# Tuning a minibinder against a bacterial HEAT repeat protein

The target was a bacterial HEAT repeat domain-containing protein: MQELNQSLGARRDLWHKDYIKAAQNNISVTDLKKLASHNHYRVRARVAEHPHTPIQVLYNLALDPHFEVRSALVARDCIPAVIFELLLADECPEVRYELAENPFLELNRLLRLTEDINPYVSERAWRTLNTISHRRKNTVSVAKSVVADKKCMPVNNCSPEEDALKAETAITRKLLAS

The starting design was a 63-residue minibinder: SKEEQALERIGIIATLLRQTSTFVTEAYAAGDDKEFDKWLREEKGLAKMKIKLVLQFRRDQQQ

Modelled complex:
């Protein structure tokens, strides 16, 4: 028993305790911020994966010099838009390839990856799109019953693209009603 | 099979576009504004890609 415990302890690097701490669901935001600057990239990557890591910290981790830290952001269930733009422009094609693998990625984000300069990334995105089309063919689509039509108020922070989309939405609704 | 790949990609986009158009119609009928806006954004992106792919295919056929 002692020799087994000593063997496990002898395999632990100095960073191993901090790695385990970064995995705790109840870790404080203060500690997450501290560990995001850790010397060992695996600790920083674990912070990037943590569901409670604040977006400001995620932004800094998206600029991390180690590609595995940036790649860890791809594993998140929801990738904030500003983080996605950084990952799409990532210099490392492996990071972009991991985005292209995700069949749950917003489809317009996946369409942008089909135009990636790296042919392995773009081909992967096409295969993912094909997978999505086949899954949808076998799935019954059910419209959700939520009355929220005019909750889409004019948004002062809307980009020109969002404004154009909202105008097209109104036109399309008129066409469908006729 | 560059021609075959181009046609396959156009086919993928056309299929997705038809599926998305169905989702737009269903969301409109249900009065689901958030779903309607989501599917309409997707439809716009797919339509743009289809036009781009068709134009690229035509350019490649003229070589």
């Amino acid at each position: 028993m002692q020799e087994l415990n000593q063997s496990l302890g002898a395999r632990r690097d100095l960073w191993h305790k901090d790695y385990i701490k970064a995995a705790q669901n109840n870790i404080s935001v203060t500690d997450l911020k501290k560990l995001a600057s850790h010397n060992h990239y695996r600790v920083r990557a674990r912070v990037a994966e943590h569901p409670h890591t604040p977006i400001q910290v995620l932004y800094n981790l998206a600029l991390d010099p180690h590609f595995e830290v940036r790649s860890a952001l791809v594993a998140r269930d929801c990738i904030p838009a500003v983080i996605f733009e950084l990952l799409l422009a990532d210099e490392c094609p492996e990071v972009r390839y991991e985005l292209a693998e995700n069949p749950f990625l917003e489809l317009n984000r996946l369409l942008r990856l089909t135009e990636d300069i790296n042919p392995y990334v773009s081909e992967r995105a096409w295969r993912t799109l094909n997978t999505i089309s086949h899954r949808r063919k076998n799935t019954v689509s059910v419209a959700k019953s939520v009355v929220a039509d005019k909750k889409c108020m004019p948004v002062n922070n809307c980009s020109p693209e969002e404004d154009a989309l909202k105008a097209e939405t109104a036109i399309t609704r008129k066409l469908l009603a006729s | 099979s560059k021609e075959e790949q181009a046609l396959e990609r156009i086919g993928i986009i056309a299929t997705l576009l038809r599926q998305t158009s169905t989702f737009v119609t269903e969301a409109y009928a249900a009065g689901d504004d958030k779903e309607f806006d989501k599917w309409l954004r997707e439809e716009k992106g797919l339509a743009k890609m289809k036009i781009k792919l068709v134009l690229q295919f035509r350019r490649d056929q003229q070589q």

All structures and binding effects described here were computed, not measured.

The site lay along the target's helices, where nonpolar residues such as Leu107, Leu111, Trp126 and Leu129 sat among charged ones such as Glu115, Glu123, Arg136 and Arg173. The binder met this surface with two helices of its own. Throughout, residues numbered above 100 belong to the target, and the rest to the binder.

## 1. L53N

Leu53, in the binder's second helix, rested against the target's Trp126. The L53N mutant was predicted to bind more weakly than the starting design, which remained the running best.

Asn53 only grazed the tryptophan, and the binder shifted, bringing Leu16 against Ile132. A small polar amide was probably a poorer partner than leucine for a broad aromatic ring.

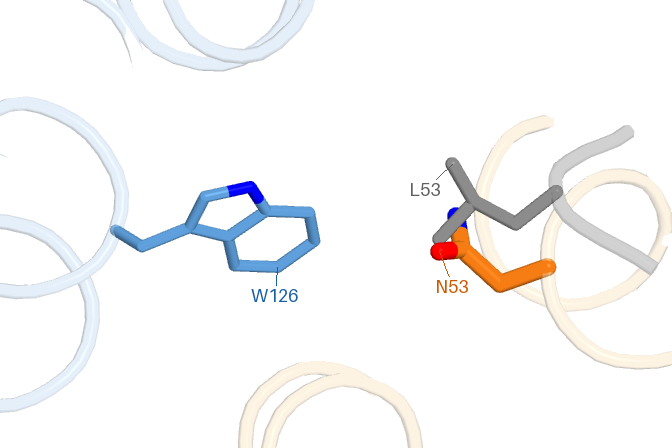
L53N beside Trp126, with the old side chain in gray, the new one in orange and the target residue in blue. Here and below, any dashes link polar atoms that lie close in one sampled model; some don't hold up in repeat predictions, and the text doesn't count them.

## 2. E26V

Glu26, in the first helix, made only glancing contact with the target's Ser141 and Ala143. For E26V, the model expected binding to rise, and this mutant became the running best.

Val26 settled against Ala143. The binder moved, with Phe23 gaining a contact with Thr139 and Leu16 leaving Leu107. Valine likely suited the alanine's methyl group better than glutamate, whose charge is costly to pull out of water.

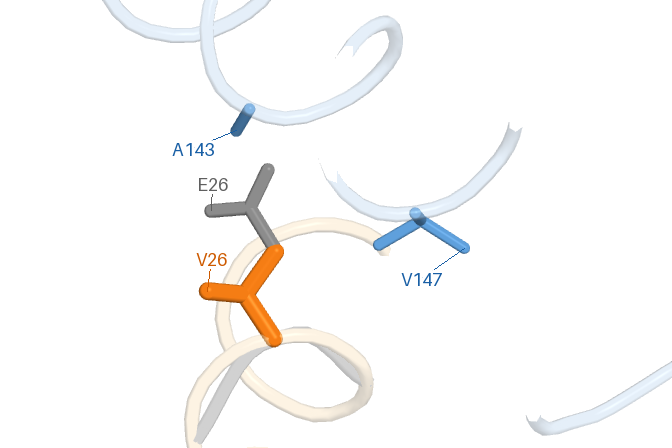
E26V near the target's Ala143 and Val147, with the old binder laid onto the new pose.

## 3. Q5Y/L46A

Gln5 in the first helix brushed the target's Glu123, while Leu46 in the second sat against Leu107 and Leu111. With Q5Y/L46A, the modelled complex weakened sharply, and neither change was kept.

The mutant could not be placed reliably on the target. Shortening Leu46 may have left a gap over the two target leucines, but the bulky tyrosine at position 5 could also have been responsible.

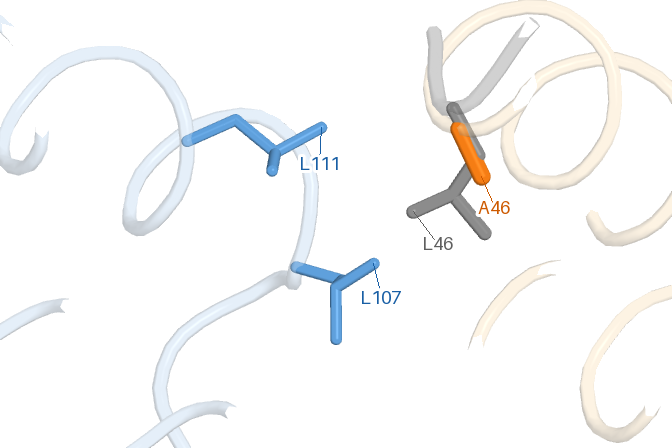
L46A near the target's Leu107 and Leu111, with the mutant laid onto the earlier design's pose.

## 4. R9Y

Arg9, in the first helix, formed a salt bridge with the target's Glu123 and leaned on Trp126. The R9Y mutant was predicted to bind far more weakly than the running best and was dropped.

No dependable binding arrangement emerged. Tyrosine can lie against an aromatic ring, but it has no positive charge to offer a glutamate, so losing the salt bridge was a plausible cause.

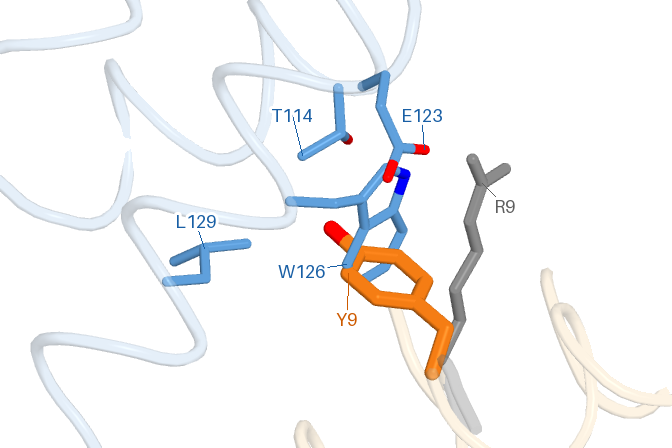
R9Y superimposed on the earlier pose, among the target's Thr114, Glu123, Trp126 and Leu129.

## 5. A30V

Ala30, in the first helix, had no lasting contact with the target. For A30V, the model expected binding to fall, so alanine stayed.

Val30 found no steady partner either, yet the binder shifted. Leu16 regained Leu107 and Gln19 pressed against Ser133, while Leu53 came away from Trp126. That loss echoed L53N and may have mattered, though the contacts did not explain why valine moved the binder.

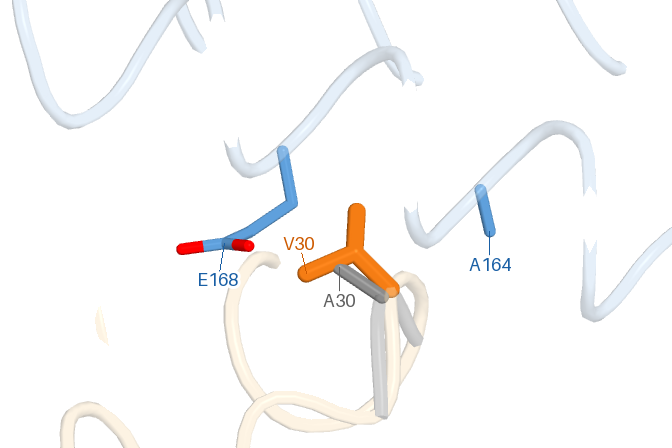
A30V with the target's Ala164 and Glu168, the old binder overlaid on the new pose.

## 6. R9L/E42H

Arg9 paired with the target's Glu123 and touched Trp126. Glu42, in the second helix, lay against Leu107 and formed a salt bridge with Arg136. Owing to R9L/E42H, the complex was predicted to weaken greatly, and the running best stood.

The model found no convincing placement for this mutant. Giving up a charge pair on each helix was a likely reason, although the two effects could not be separated.

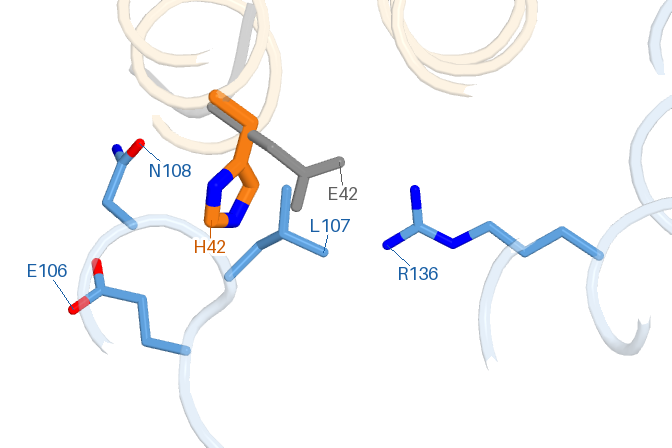
E42H superimposed on the earlier pose, with the target's Glu106, Leu107, Asn108 and Arg136.

## 7. K38F

Lys38, in the second helix, had no consistent partner on the target. The K38F mutant was predicted to bind more strongly than the running best, so the change was carried forward alongside E26V.

Phe38 merely skimmed Glu106 and Glu168, but the binder repositioned, putting Leu16 against Leu107 and Thr22 against Val140. The benefit may have come indirectly, with an uncharged side chain at position 38 letting the first helix sit better.

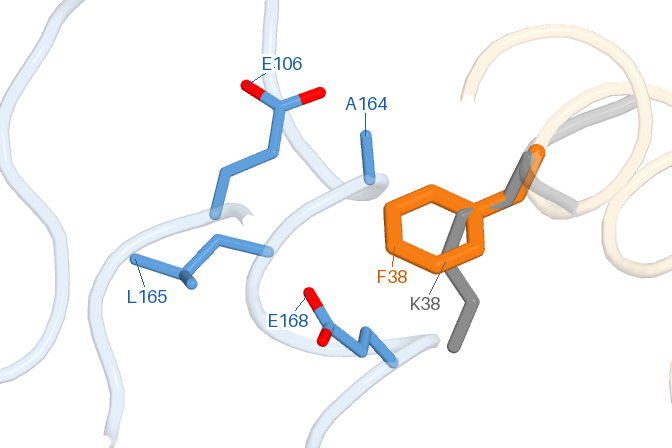
K38F near the target's Glu106, Ala164, Leu165 and Glu168, with the old binder laid onto the new pose.

## 8. A29L/L40K

Ala29 in the first helix made no stable contact with the target. By this stage, neither did Leu40 in the second, although it had started against Thr169 and Thr172. For A29L/L40K, the model expected binding to rise, and both changes joined the running best.

Leu29 reached the target's Val147, as did Thr25, while Thr22 traded Val140 for Ala143. Lys40 had no steady partner. A longer nonpolar contact along the first helix was a plausible explanation, but neither change was tested alone.

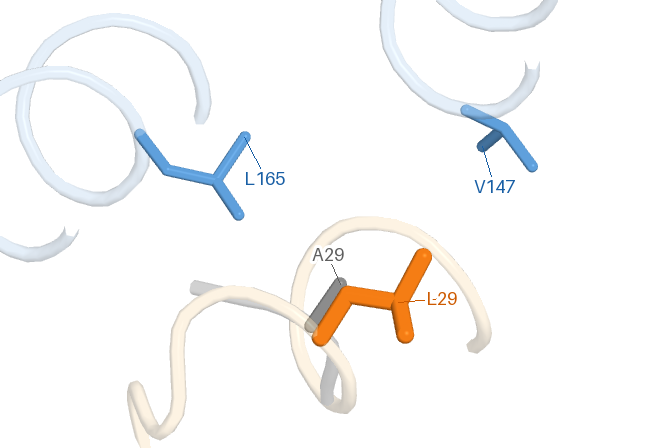
A29L with the target's Val147 and Leu165, the old binder overlaid on the new pose.

## 9. F38L

In the new running best, Phe38 lay against the target's Arg173. With F38L, the modelled complex stayed about as strong as before, and phenylalanine was retained.

Leu38 did not keep hold of the target, so the ring's contact with Arg173 seemed to add little. The earlier gain at this position may have owed more to removing lysine than to adding an aromatic group.

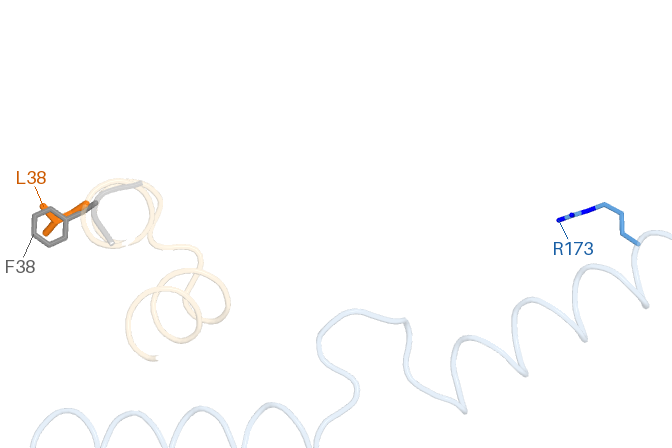
F38L beside the target's Arg173.

## 10. E42Y

Glu42 still touched the target's Leu107 and paired with Arg136. The E42Y mutant was predicted to show far weaker binding than the running best and was set aside.

Tyr42 lay against Glu106, Leu107 and Asn108, and Arg41 gained a salt bridge with Glu106. However, the bridge to Arg136 vanished, and Leu16, Thr22 and Thr25 lost their respective contacts with Leu107, Ala143 and Val147. This suggested that the charge pair at position 42 helped seat the whole binder.

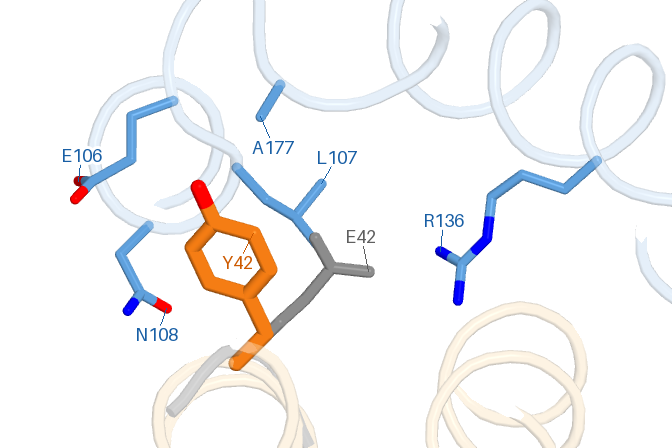
E42Y among the target's Glu106, Leu107, Asn108, Arg136 and Ala177.

## 11. R41H

Arg41, in the second helix, hydrogen-bonded through its backbone to the target's Asn108. For R41H, the model expected binding to hold, and the running best was unchanged.

His41 kept the backbone bond and added another hydrogen bond to Asn108. Such additions often bring little, because they replace bonds to water, and that may have applied here.

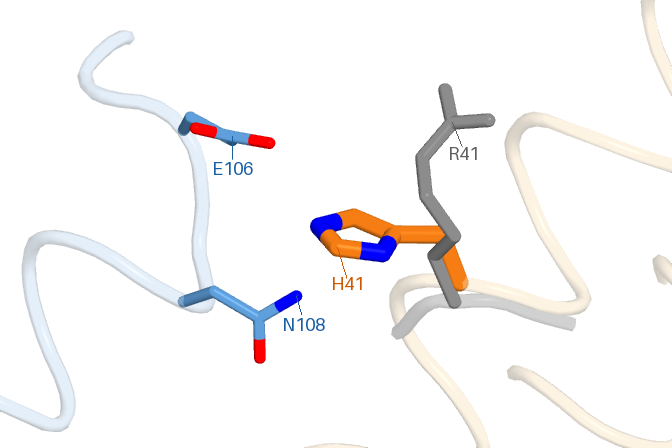
R41H beside the target's Glu106 and Asn108.

## 12. I12S/E42Q

Ile12, in the first helix, nestled against the target's Leu129 and Asn130, while Glu42 met Leu107 and Arg136. Owing to I12S/E42Q, the computed complex weakened severely, and both changes were discarded.

The mutant's position on the target was uncertain. Serine lacks isoleucine's nonpolar bulk, and glutamine keeps glutamate's shape without its charge. Either loss could have been responsible, though the second fitted the result for E42Y.

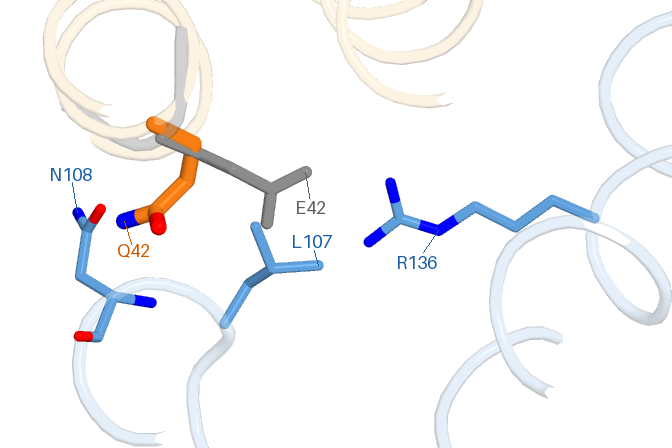
E42Q superimposed on the earlier pose, with the target's Leu107, Asn108 and Arg136.

## 13. R41F

Arg41's link to the target was still its backbone hydrogen bond with Asn108. The R41F mutant was predicted to bind on par with the running best, so arginine remained.

Phe41 preserved that bond and rested against Asn108, while Val26 picked up Val147. Arginine, histidine and phenylalanine probably fared alike because the useful contact came from the backbone they share.

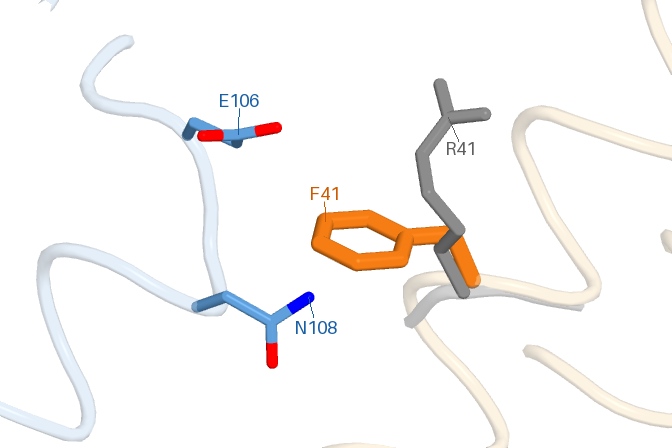
R41F beside the target's Glu106 and Asn108.

## 14. Q19R

Gln19, in the first helix, hydrogen-bonded to the backbone of the target's Ser133 and fitted against Arg136 and Val140. For Q19R, the model expected binding to fall steeply, and glutamine was kept.

There was no trustworthy complex to inspect. Arginine may have been too long to reproduce the hydrogen bond, and it would have brought positive charge close to the target's Arg136 and Lys137.

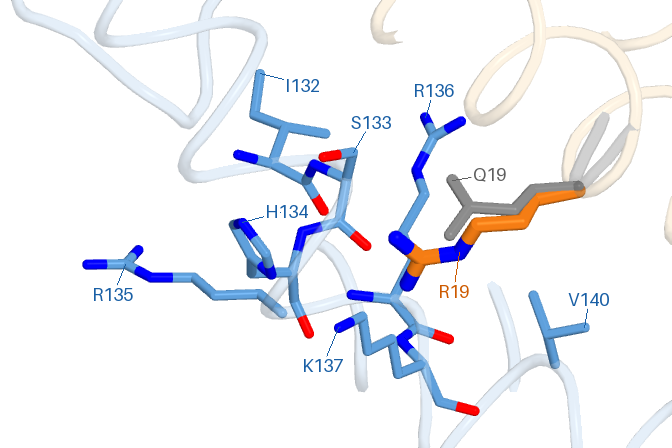
Q19R superimposed on the earlier pose, with the target's Ile132, Ser133, His134, Arg135, Arg136, Lys137 and Val140.

## 15. I13V

Ile13, in the first helix, sat against the target's Trp126. With I13V, the complex kept roughly the same predicted strength, and the running best stood.

Val13 still reached the tryptophan. A branched nonpolar side chain one carbon smaller was apparently enough.

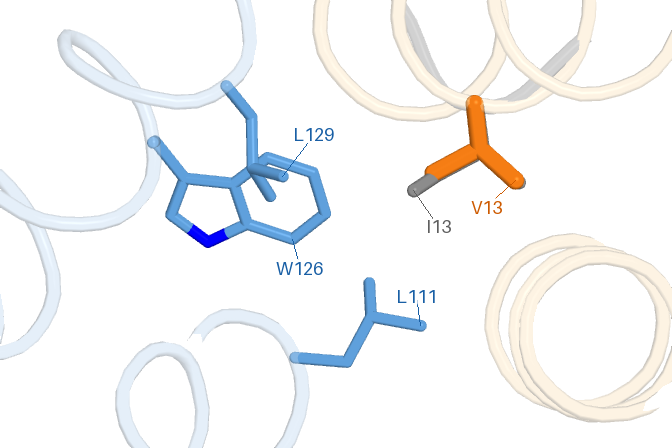
I13V near the target's Leu111, Trp126 and Leu129.

## The final design

The best design overall carried E26V/A29L/K38F/L40K: SKEEQALERIGIIATLLRQTSTFVTVAYLAGDDKEFDFWKREEKGLAKMKIKLVLQFRRDQQQ

It was predicted to bind far better than the starting design, and its interface was modelled with confidence.

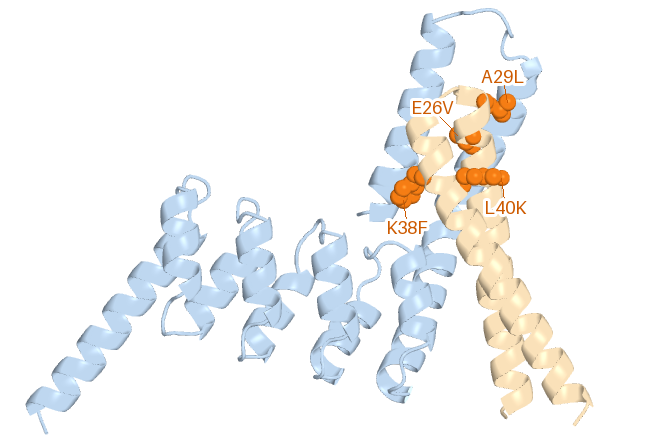
The whole final complex, with the target in pale blue, the binder in pale orange and the side chains that differ from the start as orange spheres.

## What this target wants from a binder

The predictions favored a nonpolar contact surface held in place by well-matched polar residues. These were arginine at binder position 9 for the target's Glu123 and Trp126, glutamine at 19 for the Ser133 backbone, and glutamate at 42 for Arg136. A lone substitution at each sharply reduced predicted binding.

Around Trp126, they favored leucine at 53 and either isoleucine or valine at 13. Ile12 against Leu129, and Leu46 against Leu107 and Leu111, also looked worth keeping, though each was changed only as part of a pair. Leu16, Phe23 and Trp39 made broad contacts around Arg136 but were never varied.

The predicted gains came at positions that had little contact with the target. Valine at 26 suited Ala143, and leucine at 29 reached Val147, although it arrived together with Lys40. Position 38 did better with phenylalanine than lysine and accepted leucine too, while position 41 tolerated quite different side chains.

The predictions argued against removing the charges at 9 and 42, placing a long positive side chain at 19, putting a small polar one at 53, or enlarging Ala30 to valine.